# Shaping an antibody against a four-helix bundle

The target, a four-helix bundle protein from Saganbacteria: MQKFDIKDRTLDFAIRLAKLIKKFPKDSAGLVLSRQLIRAGTSVGANMEEADGASTRKDFFNKVSIARKEARETRYWLKVVIGSEILNHASNIEEAKKLIEESTEIIKILSSIIKKK

The starting antibody Fv: VH: QVQLQESGPGLVKPSETLSLTCTVSGGSISTYAYYWGWIRQPPGKGLEWIGSIQYGRPPSYNPSLKSRVTISVDTSKNQFSLKMNSMTAADTAVYYCARFLIYGVHFQYWRFIILESYWGQGTLVTVSS VL: QSALTQPPSVSGAPGQRVAISCTGSSANIGAGYAVHWYQQLPRTAPKLLIYGNDDRASGVPDRFSGSQSGTSASLVITGLQPEDEADYFCQSYDSSNNHFVFGTGTKVTVL

The two are predicted to dock like this:
Amino acid sequence: MQKFDIKDRTLDFAIRLAKLIKKFPKDSAGLVLSRQLIRAGTSVGANMEEADGASTRKDFFNKVSIARKEARETRYWLKVVIGSEILNHASNIEEAKKLIEESTEIIKILSSIIKKK
Amino acid sequence: QVQLQESGPGLVKPSETLSLTCTVSGGSISTYAYYWGWIRQPPGKGLEWIGSIQYGRPPSYNPSLKSRVTISVDTSKNQFSLKMNSMTAADTAVYYCARFLIYGVHFQYWRFIILESYWGQGTLVTVSS
Amino acid sequence: QSALTQPPSVSGAPGQRVAISCTGSSANIGAGYAVHWYQQLPRTAPKLLIYGNDDRASGVPDRFSGSQSGTSASLVITGLQPEDEADYFCQSYDSSNNHFVFGTGTKVTVL
Repeated sequence: MQKFDIKDRTLDFAIRLAKLIKKFPKDSAGLVLSRQLIRAGTSVGANMEEADGASTRKDFFNKVSIARKEARETRYWLKVVIGSEILNHASNIEEAKKLIEESTEIIKILSSIIKKK
Repeated sequence: QVQLQESGPGLVKPSETLSLTCTVSGGSISTYAYYWGWIRQPPGKGLEWIGSIQYGRPPSYNPSLKSRVTISVDTSKNQFSLKMNSMTAADTAVYYCARFLIYGVHFQYWRFIILESYWGQGTLVTVSS
Repeated sequence: QSALTQPPSVSGAPGQRVAISCTGSSANIGAGYAVHWYQQLPRTAPKLLIYGNDDRASGVPDRFSGSQSGTSASLVITGLQPEDEADYFCQSYDSSNNHFVFGTGTKVTVL
């Protein structure tokens, strides 16, 4: 079956980010940007896991709101990564661009969920 | 903004294979974000979902058409395609390609929500001798 | 036979209210699969109007509203306008077919 649940999607997003940061240079810019990116990027899915386990409707929407904030931050760091040109190889740059697109779609999905509050 | 355009023959002979291509611009097909679908509409009739593909996953097909339909992706051309074997007059229709943003939240029973769709303009395929 | 049934046509005068039903089953709408509504103007591709049972797509006027109850859904157009004359299709997922299905379609005529 096609996999479209938001928990699975945000997990896949985090995994792709973890794989991408392995390609960052080991200089000061690469190390700082990788830390910022992975913290924000993995937090998206972590908050969606907490939302799935929420005991109240209020707590559910609070966790989704936090996930959206982290998705916006992750997208910002990806734009910094591209604009700062720290990535080598066209394939790594292309993956970063695809992750920007995915983060944008995740933000749209999370906004749609919040609208149901 | 993403744009989709169907291309392919407008006329197909009975028993032959239809081959259509959807060219995507303003966005990438090489992303897990979306579902890429084919839908058809016989003249003056309703819509029929043919199938869809998410990049990196097997396609899903309408069971009534599954035996003769193949949907595939060509990432180098940013395209996805429909092949349909054994065409008959009943397959005469306008064929649409579309991009869907779909999500679910299982425990909230919000399943298969299509948040966005972008459709091509459609292409008429006539099956005739 | 389509898994989602709609009346073939409905009509109303400008300014009036029309409602379009979408009747499904426990295999689709009744299983919790969201209902979507599309507007198809003459000689154009369908356009997403309502998603997730009751949310309007971007740019859709608030005179369009959707609802779902049990195994059925409804699209309501208030303040009917001449430009609302179109075909309207509901859509859901069907677990018996493991595939998306469209309703039979409804032509809205503005009198």

The site spans the target's N-terminal segment (M1 to R16), a helical patch around F60, and a helical face from K98 to K116. Antibody residues carry H: for heavy chain or L: for light chain, and target residues have no prefix. Numbering is sequential along each chain.

All structures and binding effects here are computed, with none measured in a laboratory. Each variant is built on and compared with the current lead, initially the starting Fv.

## CDR-H3 and the neighbouring loops

Can you predict the consequence of H:Y103R with H:F107M for target engagement?

Prediction: Probably much weaker engagement. In the lead, H:Y103 rests against I109, S112 and I113 and hydrogen-bonds to S112, while H:F107 meets D52 and F60. The variant cannot be placed reliably. Arginine may suit the isoleucines poorly, though either mutation could be responsible.

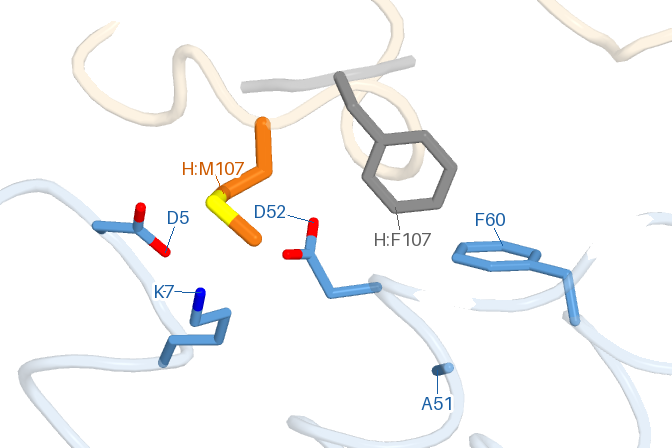
H:F107M near D52 and F60, with the old side chain gray, the new one orange and target residues blue. Only one of the repeated predictions is pictured each time, with dashes for its possible hydrogen bonds; a bond that most other predictions lack is treated as absent in the text.

If you tried H:L115Y with H:E116P, what outcome for binding would you anticipate?

Prediction: A steep decline. H:L115 lies against K108, I109 and S112, and H:E116 forms a salt bridge with K108. No dependable pose emerges. Tyrosine may crowd the helix, while proline removes the charge and could distort the loop.

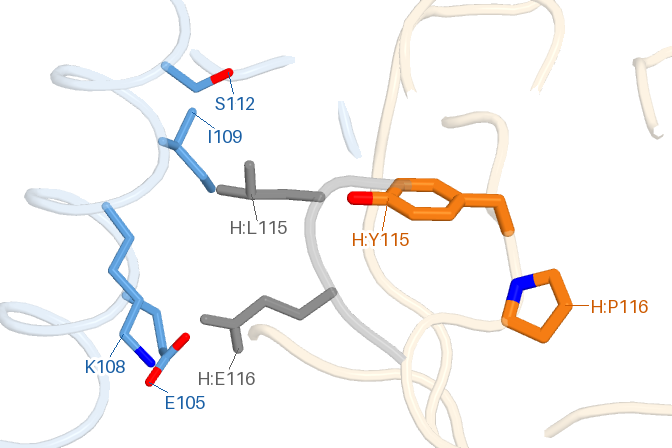
H:L115Y and H:E116P laid onto the earlier design's pose, near K108, I109 and S112.

What happens to binding in the H:P58S, H:Y103G variant?

Prediction: It likely drops sharply. H:P58 only grazes Q2, whereas glycine at H:103 removes both the ring and its hydroxyl. That loss is the likelier cause, although the variant's position is uncertain.

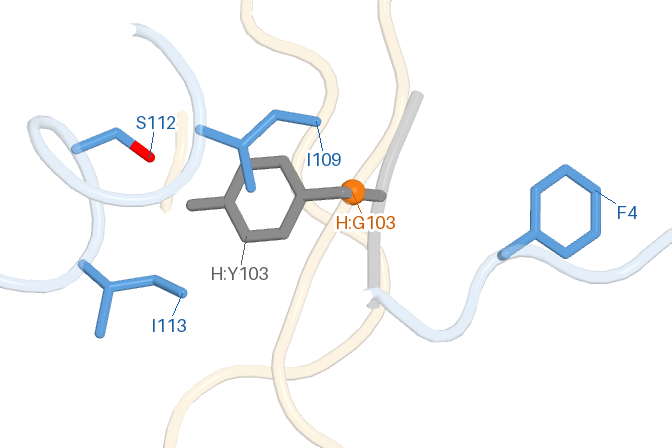
H:Y103G beside I109, S112 and I113.

Can you predict the consequence of H:T31I with H:F112L for engagement?

Prediction: Probably much stronger engagement. H:T31 touches only E101, while isoleucine also reaches K98 and E102, plausibly lying along their hydrocarbon stems. H:L112 keeps phenylalanine's contact with F4. New hydrogen bonds join H:Y35 and the H:I102 backbone to R9, and H:Q54 to the K3 backbone. The mutations' contributions cannot be separated, and both enter the current lead.

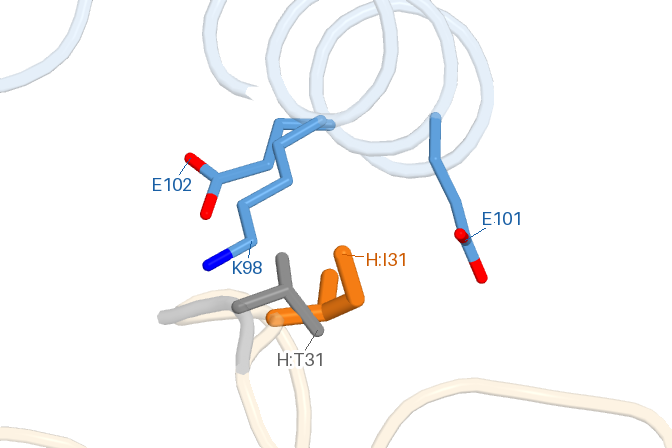
H:T31I beside K98, E101 and E102.

If you tried H:Q108E, what would you anticipate for binding?

Prediction: An improvement. Glutamine has no lasting partner in the current lead, but glutamate forms a salt bridge with the target's R57. This apparently outweighs losses nearby, including H:V105 against F60 and a hydrogen bond from H:H106 to D5. H:W110 also moves from K116 to D5. The mutation is kept.

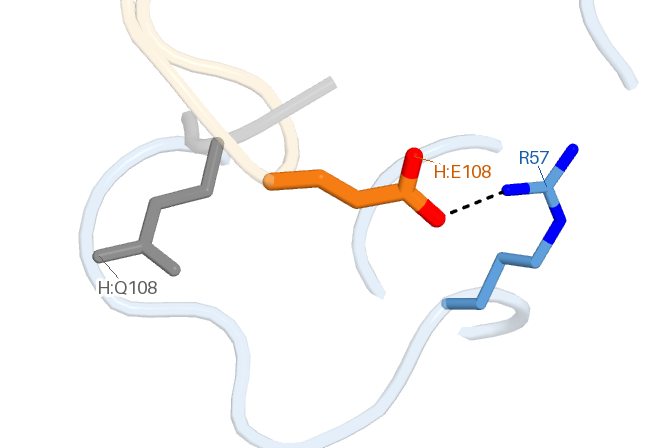
H:Q108E beside the target's R57.

What happens to binding in the H:I31Y, H:F107I variant?

Prediction: It likely falls a long way. Tyrosine at H:31 keeps K98 and E101 but misses E102. H:F107 now nestles against R57, F60 and F61, whereas isoleucine merely brushes D52. H:W110 picks up F60 and F61, seemingly without making up the difference.

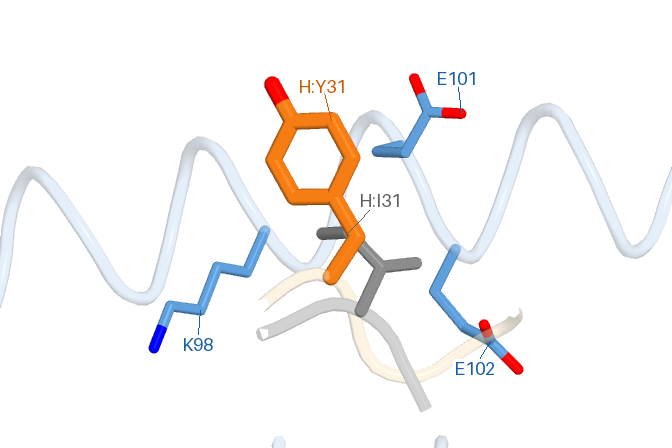
H:I31Y beside K98, E101 and E102.

## The C-terminal helix and the N-terminal tail

Can you predict the consequence of H:Y34N with H:Y103G for engagement?

Prediction: Probably much weaker engagement. H:Y34 leans on E101 and E105 and hydrogen-bonds to both, while H:Y103 covers the same helix farther along. Losing both rings presumably strips away too much packing, and no reliable complex results.

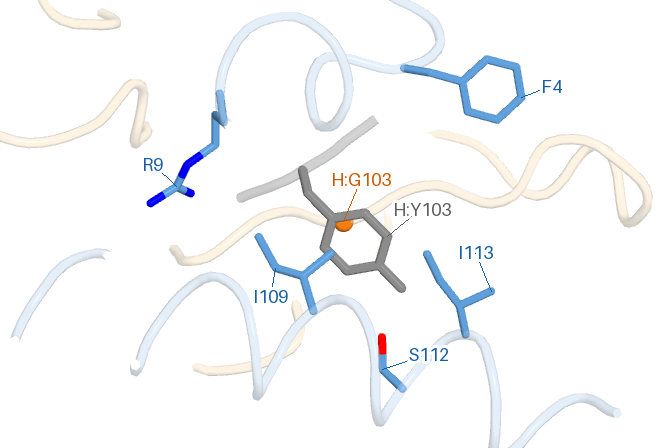
H:Y103G among F4, R9, I109, S112 and I113.

If you tried H:L101E with H:E116Y, what would you anticipate for binding?

Prediction: A large decline. H:L101 sits against E105, K108 and I109. The variant's pose is unresolved, but glutamate there could be repelled by E105, and tyrosine at H:116 cannot keep the salt bridge to K108.

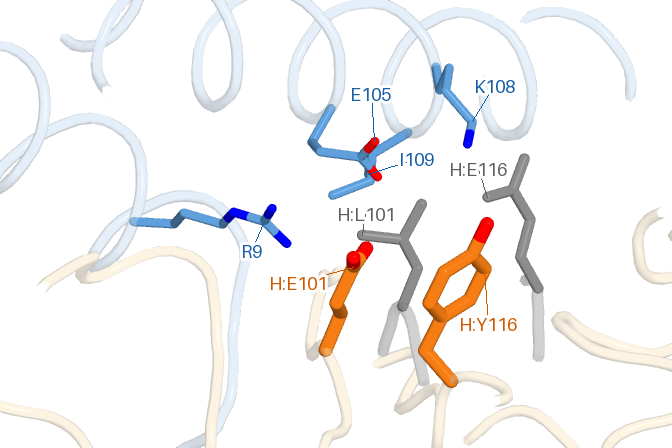
H:L101E and H:E116Y near E105, K108 and I109.

What happens to binding in the H:Y103I, L:D55Y variant?

Prediction: It likely goes down steeply. Isoleucine is hydrophobic but cannot make tyrosine's hydrogen bond to S112, and L:D55Y removes a charge paired with K116. With no trustworthy pose, either loss could matter.

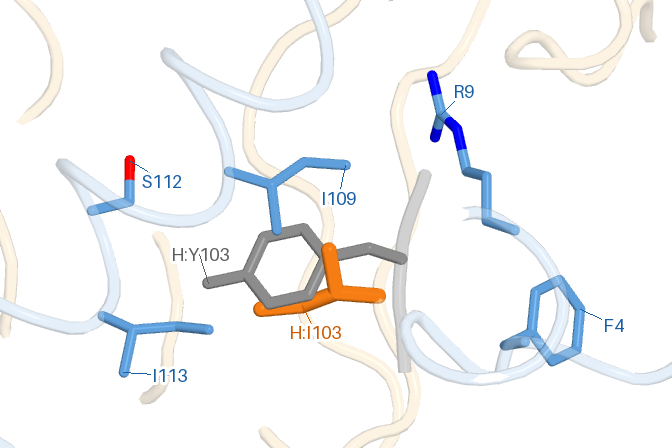
H:Y103I beside I109, S112 and I113.

Can you predict the consequence of H:P58V with H:S60T for engagement?

Prediction: Probably no real change. Valine contacts M1 more fully than proline does, and threonine adds a hydrogen bond to Q2. Backbone hydrogen bonds from H:S52 to Q2 and H:A33 to E102 disappear, perhaps cancelling the gains. Neither mutation is kept.

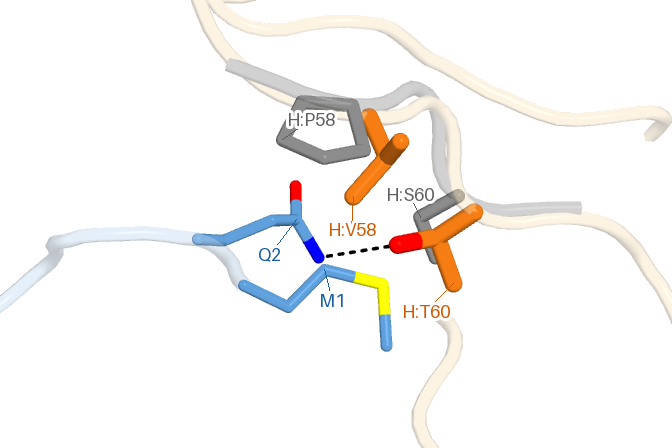
H:P58V and H:S60T beside M1 and Q2.

If you tried H:L115E, what would you anticipate for binding?

Prediction: A severe decline. This mutation alone leaves the antibody without a convincing placement. Leucine's nonpolar fit against K108, I109 and S112 seems to matter more than any attraction glutamate might have for K108.

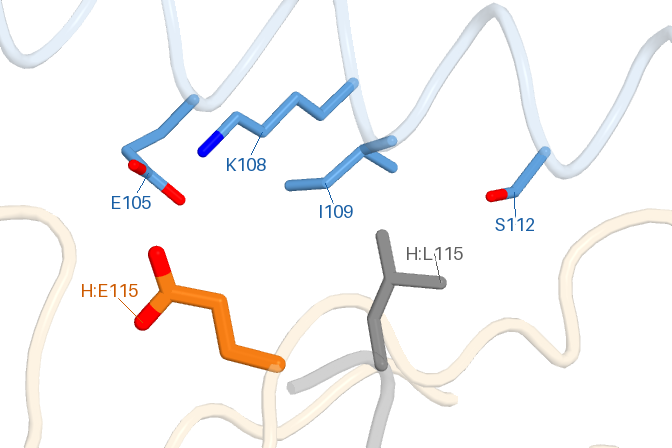
H:L115E near K108, I109 and S112.

What happens to binding in the H:L101F variant?

Prediction: It likely goes down. Phenylalanine touches E105, K108 and I109 just as leucine does, but H:S30 and H:I31 lose K98, and the H:Y32 backbone loses its hydrogen bond to E102. The larger ring may lever CDR-H1 away from the helix.

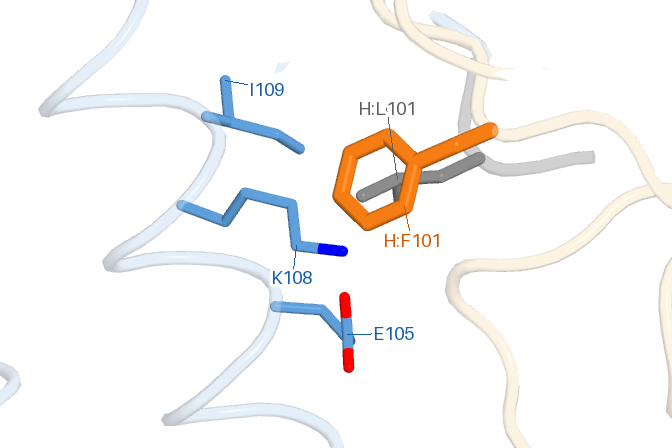
H:L101F beside E105, K108 and I109.

## The D12 region and the surfaces around CDR-H3

Can you predict the consequence of H:R57L with H:S60Q for engagement?

Prediction: Probably about the same engagement. H:R57 pairs with D12 but also lies near the positive K3, so leucine, which has no stable contact, may shed attraction and repulsion together. Glutamine at H:60 touches Q2 as serine does. The current lead stands.

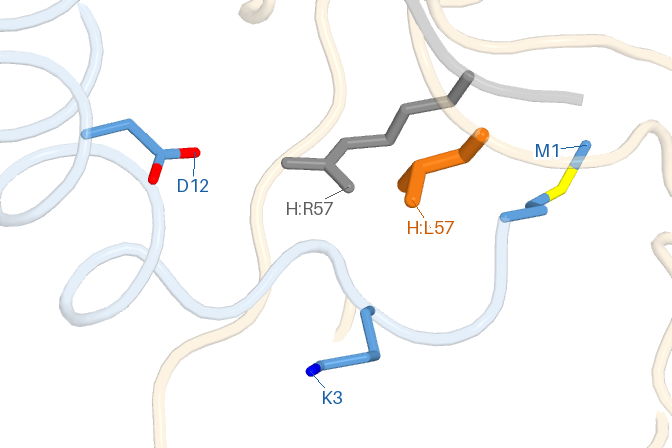
H:R57L near M1, K3 and D12.

If you tried H:Y32R with H:Y34F, what would you anticipate for binding?

Prediction: An improvement. Arginine keeps tyrosine's contact with R16 and its backbone hydrogen bond to E102, and adds a salt bridge to D12. H:F34 still lies on E105 but gives up E101 and the hydroxyl's hydrogen bonds. The new bridge may outweigh both these losses and the like charge of R16, though neither mutation is tested alone. Both join the current lead.

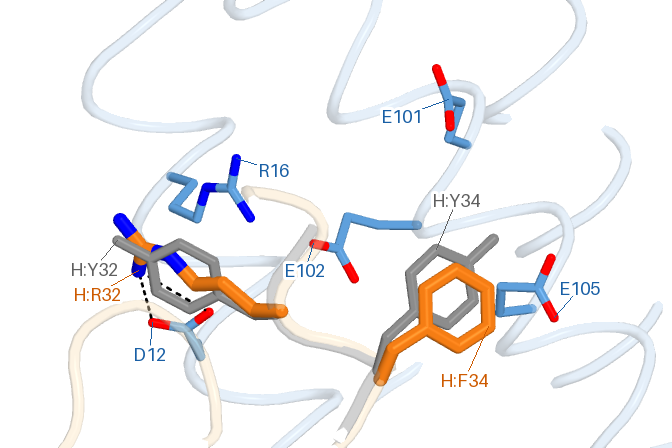
H:Y32R and H:Y34F near D12, R16, E101 and E105.

What happens to binding in the H:Y103W, L:D55K variant?

Prediction: It likely drops sharply. Tryptophan may be too bulky for tyrosine's place against I109, S112 and I113, and lysine at L:55 would face K116 with a like charge instead of a salt bridge. The pose is too uncertain to distinguish these explanations.

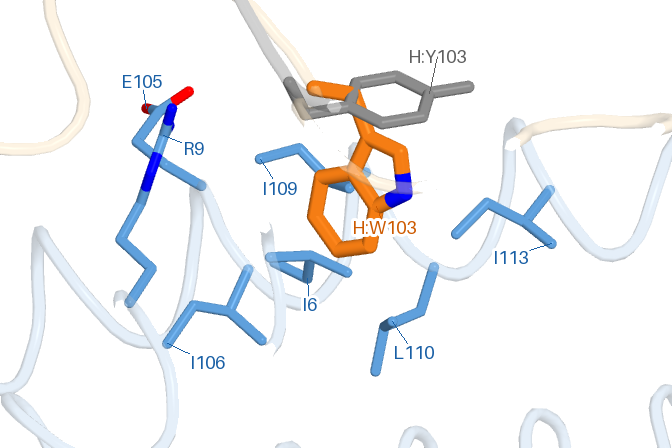
H:Y103W laid onto the earlier design's pose, near I6, R9, I109 and I113.

Can you predict the consequence of H:Y35I with H:F107W for engagement?

Prediction: Probably weaker engagement. Isoleucine keeps F4 and adds Q2, but loses tyrosine's hydrogen bond to R9. Tryptophan keeps R57 and F60 while trading F61 for A54 and T56. Elsewhere, H:W110 shifts from D5 to F60 and F61, and L:F100 leaves F4. The lost bond or the repacking could be the cost.

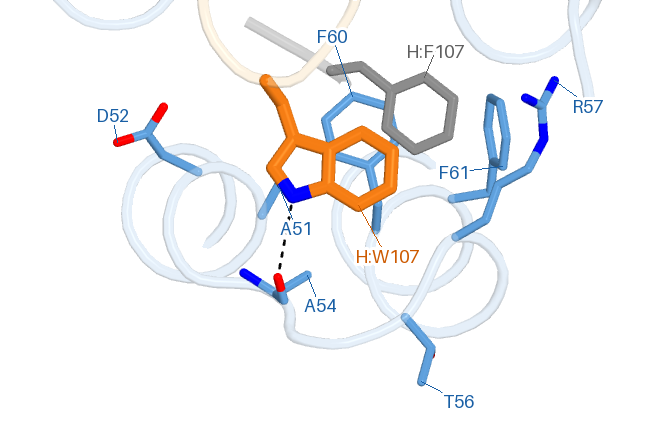
H:F107W near A54, T56, R57, F60 and F61.

## The whole interface

The best design carries H:T31I, H:Y32R, H:Y34F, H:Q108E and H:F112L, and is predicted to bind far better than the starting Fv.

Its sequence: VH: QVQLQESGPGLVKPSETLSLTCTVSGGSISIRAFYWGWIRQPPGKGLEWIGSIQYGRPPSYNPSLKSRVTISVDTSKNQFSLKMNSMTAADTAVYYCARFLIYGVHFEYWRLIILESYWGQGTLVTVSS VL: QSALTQPPSVSGAPGQRVAISCTGSSANIGAGYAVHWYQQLPRTAPKLLIYGNDDRASGVPDRFSGSQSGTSASLVITGLQPEDEADYFCQSYDSSNNHFVFGTGTKVTVL

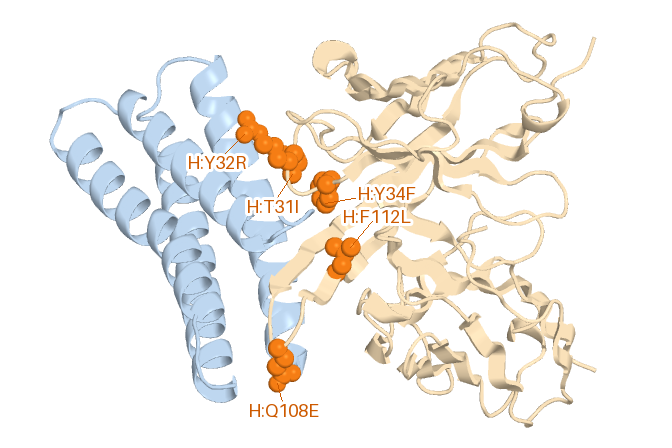
The final complex, with the target pale blue, the binder pale orange and side chains that differ from the start as orange spheres.

The predictions favor a largely hydrophobic CDR-H3 core. Tyrosine at H:103 covers I109 and I113 and bonds to S112, leucines at H:101 and H:115 line the same helix, and phenylalanine at H:107 meets F60 and F61. H:Y35, H:I102 and H:L112 gather around F4, while the H:G104 backbone bonds to F4 and I6.

Around this core, they favor complementary charges: glutamate at H:108 for R57 and at H:116 for K108, aspartate at L:55 for K116, and arginine at H:32 for D12. Isoleucine at H:31 and phenylalanine at H:34 suit the stretch from K98 to E105. The tested CDR-H2 mutations make little predicted difference.

The predictions argue against glutamate at H:115 and phenylalanine at H:101, each tested alone. On the less direct evidence of paired mutations, they also discourage replacing H:Y103 or H:F107, or removing the acidic partners of K108 and K116.